Mutating a Minibinder Against Lipocalin-5 1

The target was Lipocalin-5 1 from Ixodidae: MFSKFPFAVAITDSDNDTIFECVTAKRAWFNMDTKRGEYIWLLRGHDGKPQKTIAFYVAEGKSPDTFLYMEGSEDAQPEIGTFYYTDYENCGVIDMPYHGGQCALWASEAGKDSLPQRCLEEFSKHCGVGTPKYSKDICSDEEIMYW

The starting binder was: DKHMDAFEALADRFRRGEMTADEFLREHMKIFSAAQREYYENNGADDSNPEGYFLAQVLRRLADLINIMNDLSPAEQAQAVLEFIDFVLELAAQ

Folding the sequences together gives this model.
């Protein structure tokens, strides 16, 4: 999964009270031998201006549909995330217990403007009703594409 | 390469006072994203080569810069950008 998504943008999630929009994640590195890596999230305000970054260190979970993540440091206490669905090209539906649980639809650069219907169906199936986090009216392609 | 040429030109403009720290950050992100996109198209996920390592280190330092920028005065922001520029150039020279 992680080897296929060097970039992702949050399309919708189950969290209804965030002050951040246009959240993107970039893969800083991934080691194919150890299956460990680092993703850095860029959290933007409602004006699209970068506000905060969060580093997430990732590793293999106990099963193929799970992964471990550590916020801020590889030595942090691991938590377990779940991949509910991915087509390995356009999207992934990912549940992380971060901040009390976050079930989100993430899209690749190619998928963000051309999202397959299956991605939306799987998000609804696993996460329920979502709050939109990405819109071309709110998130300029310039700001999303260039971080 | 062409991405480093663009970065150096941007850095020179900032040093001449031609832009704010926020403007530098936005322009740098454009240059850096183009370099990352090209790298991943050619190399996939593996960061074992020098270019992959370079891009990972620059991204990490950029993330640190973003996290402090909003808490800094304009003068402090400019100093932080200058330190980021020096970091990138020193890393590229290795």
């Amino acid at each position: 999964m992680f080897s296929k998504f060097p970039f992702a943008v949050a399309i919708t999630d189950s969290d209804n009270d965030t002050i951040f929009e246009c959240v993107t994640a970039k893969r800083a590195w991934f080691n194919m031998d150890t299956k460990r890596g680092e993703y850095i999230w860029l959290l933007r305000g409602h004006d699209g201006k970068p506000q905060k970054t969060i580093a997430f260190y990732v590793a293999e979970g106990k099963s193929p549909d799970t992964f471990l993540y550590m916020e801020g440091s590889e030595d942090a206490q691991p938590e377990i995330g779940t991949f509910y669905y991915t087509d390995y090209e356009n999207c992934g539906v990912i549940d992380m217990p971060y901040h009390g649980g976050q079930c989100a639809l993430w899209a690749s650069e190619a998928g963000k403007d051309s999202l397959p219907q299956r991605c939306l169906e799987e998000f609804s199936k696993h996460c329920g009703v979502g709050t939109p986090k990405y819109s071309k009216d709110i998130c300029s392609d310039e700001e999303i594409m260039y971080w | 390469d062409k991405h480093m040429d663009a970065f150096e030109a941007l850095a020179d403009r900032f040093r001449r006072g031609e832009m704010t720290a926020d403007e530098f950050l936005r322009e740098h992100m454009k240059i850096f994203s183009a370099a990352q996109r090209e790298y991943y198209e050619n190399n996939g996920a593996d960061d074992s080569n020098p270019e992959g390592y370079f891009l990972a280190q620059v991204l990490r330092r950029l993330a640190d810069l973003i996290n402090i920028m909003n808490d800094l005065s304009p003068a402090e922001q400019a100093q932080a950008v200058l330190e980021f520029i020096d970091f990138v150039l020193e890393l590229a020279a290795q």

All structures and outcomes below are unverified predictions, computed rather than measured.

Trial 1 made the mutation I66Y in the binder's third helix, where isoleucine lay against target L42 and T53. The I66Y form was predicted to perform on a par with the baseline and was not kept. Tyrosine rested on target P50 instead, while binder D46, D47 and A56 gained contacts, perhaps offsetting those lost.

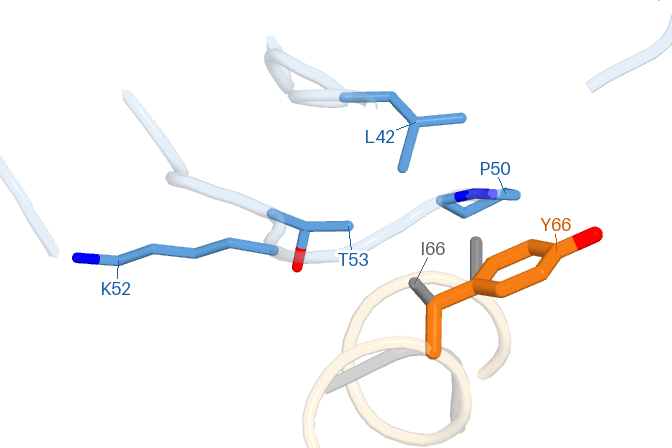
I66Y with target L42, P50 and T53, showing the old side chain in gray, the new in orange and target residues in blue. These views use one predicted model apiece and draw its polar contacts as dashes; the text follows the consensus of the predictions, so the two can differ.

Trial 2 made M29K+F32Q in the second helix. M29 lay against target Y146 and W147, and F32 only grazed target K26. The pair was a predicted gain for binding and became the baseline. K29 kept the aromatic contacts and hydrogen-bonded to target Q51, while Q32 brushed target W147. Lysine offers a greasy stem with a polar tip, which may suit this spot, although neither mutation was tested alone.

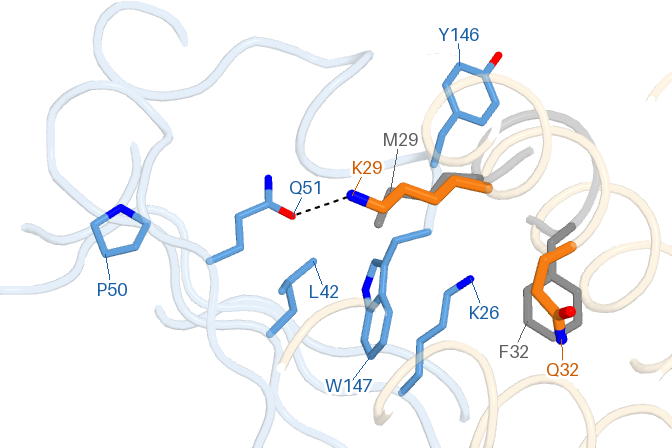
M29K+F32Q with target K26, Q51, Y146 and W147.

Trial 3 made A63E in the third helix. Alanine sat against target I40 and T53, its backbone hydrogen-bonded to T53. With A63E, the target was expected to find the binder a far looser partner, and the baseline stood. No reliable bound arrangement emerged. A long, charged side chain probably could not fit where a methyl group had nestled.

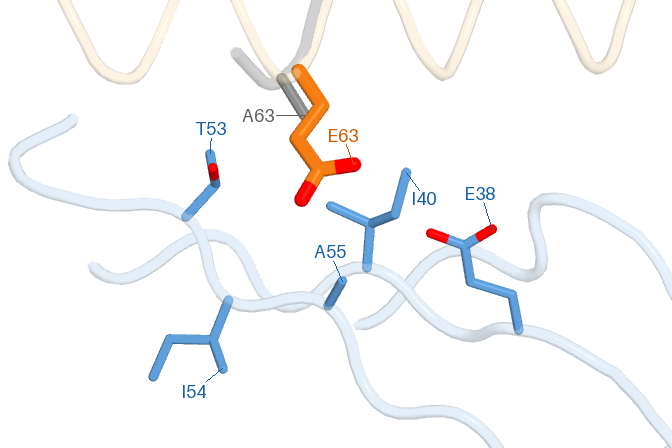
A63E with target E38, I40 and T53.

Trial 4 made A56L+N70A in the third helix. A56 touched target W29, while N70 touched target P50 and hydrogen-bonded to the backbone of Q51. Modelled binding after these mutations was weaker, and both were dropped. L56 reached target A28 as well as W29, but A70 scarcely met P50, and the binder's A45 and D47 lost interactions. Either the shorter residue at 70 or the disturbed loop could have been responsible.

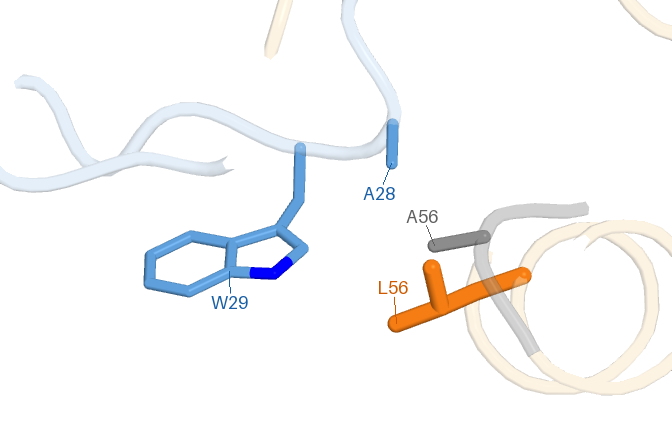
A56L with target A28 and W29.

Trial 5 made A45S in the loop between the second and third helices, where alanine touched target S3. The variant showed essentially unchanged predicted binding and was set aside. Serine kept the contact without adding a hydrogen bond, suggesting that either small residue would serve.

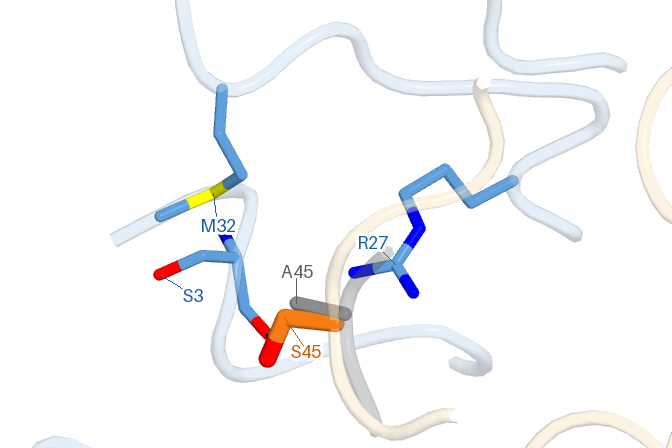
A45S with target S3, R27 and M32.

Trial 6 made S33L+N67H. In the second helix, S33 touched target Y146 and hydrogen-bonded to the backbone of M145. In the third, N67 hydrogen-bonded to target T53, including its backbone. This form was predicted to perform far worse than the baseline and was discarded. The complex could not be modelled with confidence. Bulkier residues may have disrupted close polar contacts at either site or both.

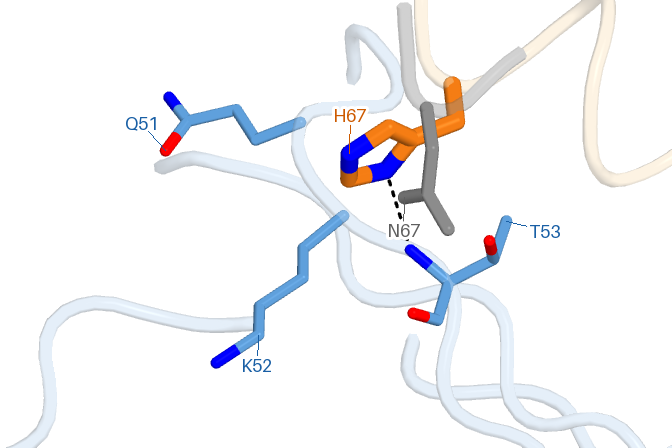
N67H with target Q51, K52 and T53.

Trial 7 made Y40W in the second helix, where tyrosine lay against target P6 and hydrogen-bonded to the backbone of R27. Y40W was a computed gain for binding and joined the baseline. Tryptophan gave up that bond but covered target P6 and K26, and binder L62 and I66 reached target W147. The broader ring's packing apparently outweighed the lost bond.

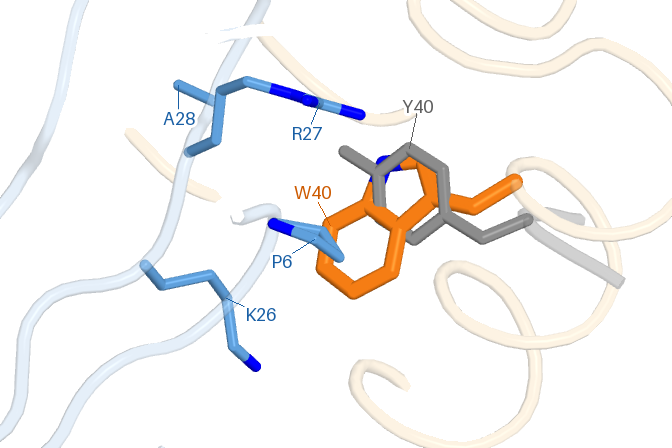
Y40W with target P6, K26 and R27.

Trial 8 made N70H, replacing the asparagine that touched target P50 and bonded to the backbone of Q51. The target was expected to find this binder a tighter partner, so N70H was carried forward. Histidine kept only the P50 contact, where a flat ring may fit well against proline. Elsewhere, binder W40 gained target F7 and binder Q32 settled against target W147, but other contacts disappeared, leaving the cause uncertain.

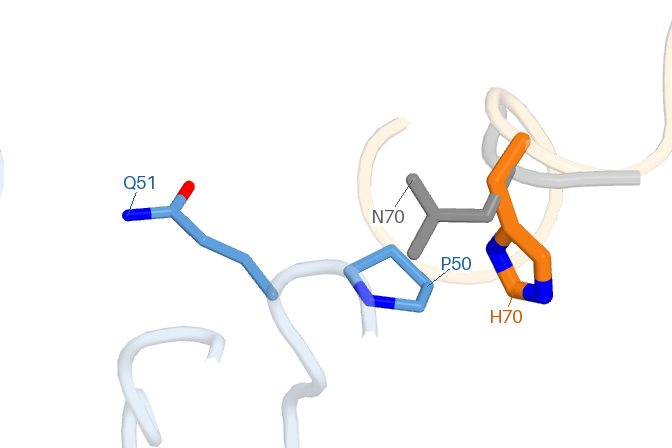
N70H with target P50 and Q51.

Trial 9 made R37F in the second helix. Arginine formed a salt bridge with target E109 and a hydrogen bond to the backbone of M145. Predicted binding after R37F was about the same, and arginine stayed. Phenylalanine lay against target F7, E109 and M145, so nonpolar packing seemed to compensate for the polar bonds.

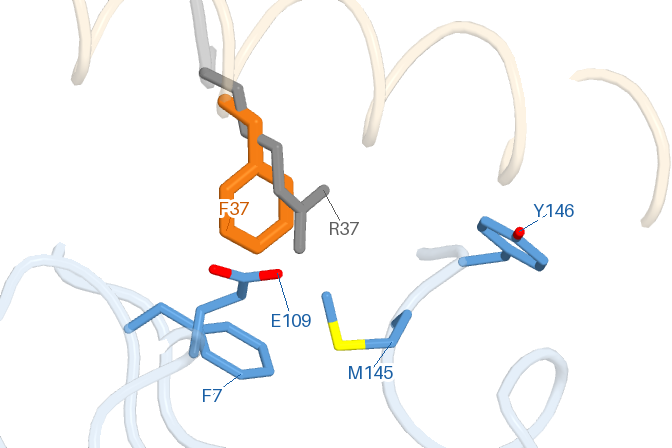
R37F with target F7, E109 and M145.

Trial 10 made W40N+R60V. W40 covered target P6, F7 and K26, and R60, in the third helix, formed a salt bridge with target E38. The variant showed greatly reduced binding in the model and was rejected. Both shorter replacements barely reached the target. Losing the ring and the charge pair together probably explained the drop, though their shares could not be separated.

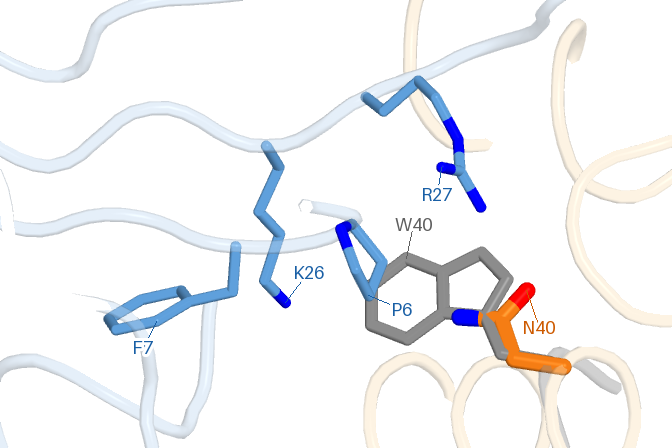
W40N with target P6, F7, K26 and R27.

Trial 11 made K30I in the second helix, where lysine formed a salt bridge with target E142. The I30 form was predicted to perform worse than the baseline, so lysine remained. Isoleucine touched target Y146 instead, while binder Q32 lost target W147 and binder W40 lost target F7. A nonpolar contact apparently could not repay these losses and the missing charge pair.

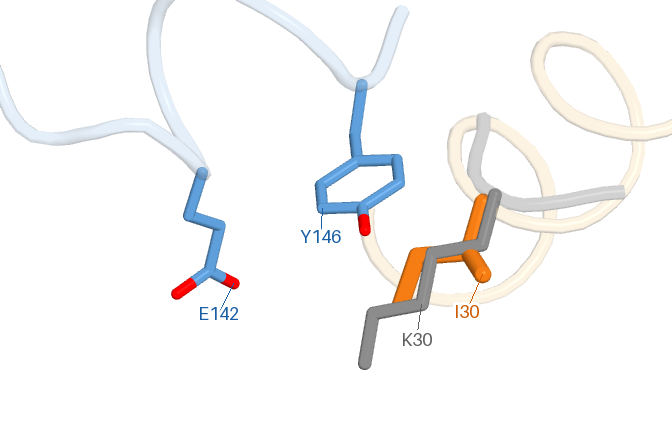
K30I with target E142 and Y146.

Trial 12 made E41R+A56E. E41, in the second helix, had no lasting contact with the target, and A56 touched target W29. The pair was a predicted gain for binding and formed the new baseline. R41 also made no lasting contact, while E56 kept W29 but sat near the like charge of target E38. These contacts did not explain the improvement, and neither mutation could be credited alone.

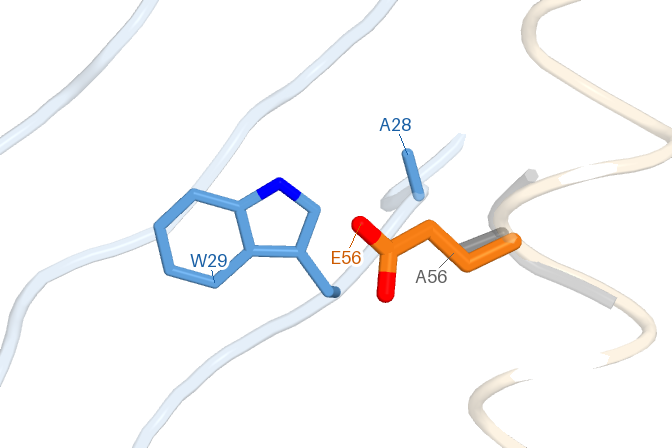
A56E with target A28 and W29.

Trial 13 made W40Y+I66A. W40 covered target P6, F7 and K26, and I66 met target L42, Q51 and T53. The target was expected to find this variant a much looser partner, and it was dropped. The model gave no dependable placement for the binder. Since earlier designs had accommodated Y40, suspicion fell on a gap left by A66, possibly compounded by the smaller ring at 40.

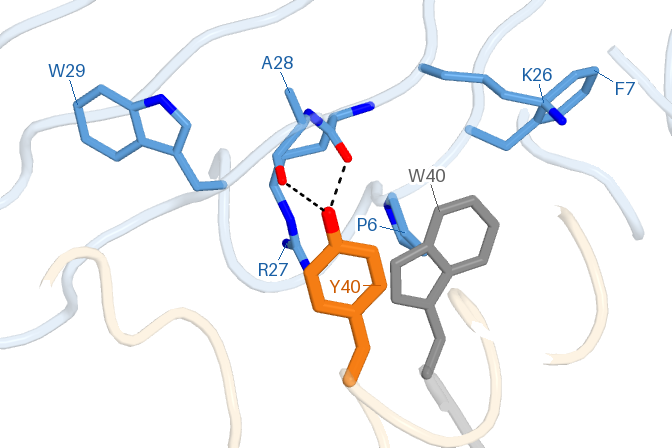
W40Y with target P6, F7, K26 and R27.

Trial 14 made I66F, removing the isoleucine set against target L42, Q51 and T53. Computed binding after I66F was far weaker, and the baseline held. Phenylalanine lay on target P50 and W147 instead, and binder K29 lost its hydrogen bond to target Q51. Like tyrosine, it seemed unable to occupy isoleucine's niche. Tyrosine's neutral result had come on an earlier baseline, with compensating contacts that may have masked the cost.

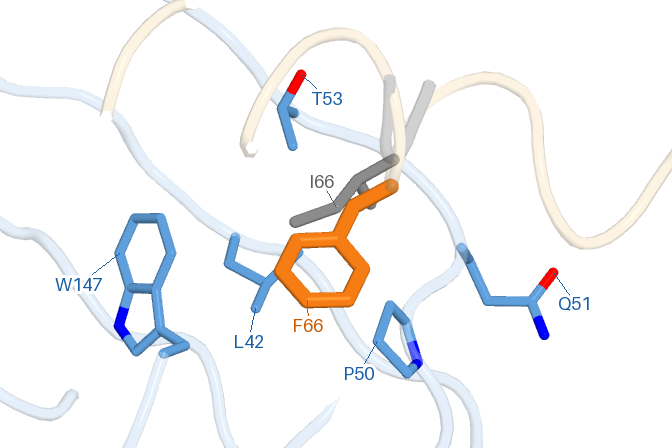
I66F with target L42, P50, T53 and W147.

Trial 15 made E56P, replacing the glutamate that touched target W29 near E38. The variant showed reduced predicted binding and was not adopted. Proline removed the like charge and touched target A28 and W29, but binder D47 lost its hold on target W29 and the F30 backbone. Proline's rigidity may have shifted the nearby loop, which had also lost contacts in the variant carrying L56.

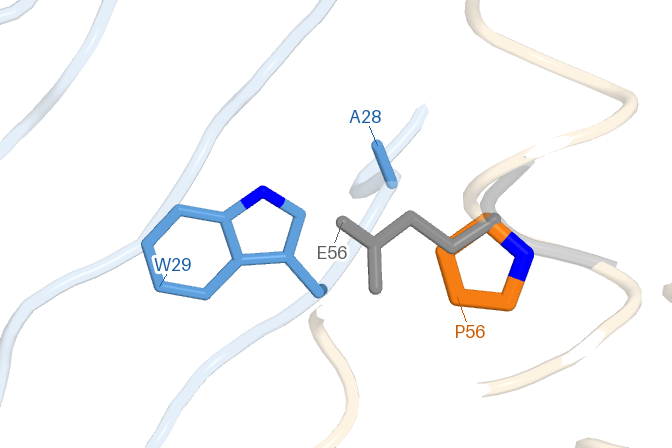
E56P with target A28 and W29.

The best design, from trial 12, carried M29K+F32Q+Y40W+E41R+A56E+N70H. It was predicted to bind far better than the starting binder, with a confidently modelled interface.

Its sequence was: DKHMDAFEALADRFRRGEMTADEFLREHKKIQSAAQREYWRNNGADDSNPEGYFLEQVLRRLADLINIMHDLSPAEQAQAVLEFIDFVLELAAQ

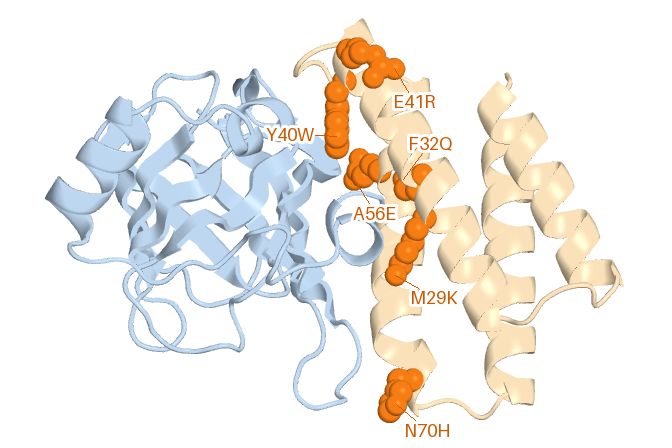
The final complex, with the target in pale blue, the binder in pale orange and side chains that differ from the start as orange spheres.

The predictions favored a binder that met this target with two helices and their connecting loop. On the second helix, they favored tryptophan at 40 over target P6, F7 and K26, lysine at 30, and K29 with Q32 beside target W147. Position 37 accepted arginine or phenylalanine, and loop position 45 alanine or serine. On the third helix, they favored a small residue at 63 against target I40 and T53, isoleucine at 66 by target L42, and histidine at 70 against target P50. Binder Q36 and L59 also lined the interface but were never varied.

Paired mutations suggested, less firmly, keeping S33 beside target Y146, R60 opposite target E38, and N67 bonded to target T53. The predictions argued against glutamate at 63, phenylalanine at 66, isoleucine at 30 and proline at 56, and against changes that loosened the grip of binder D47 on target W29 and F30.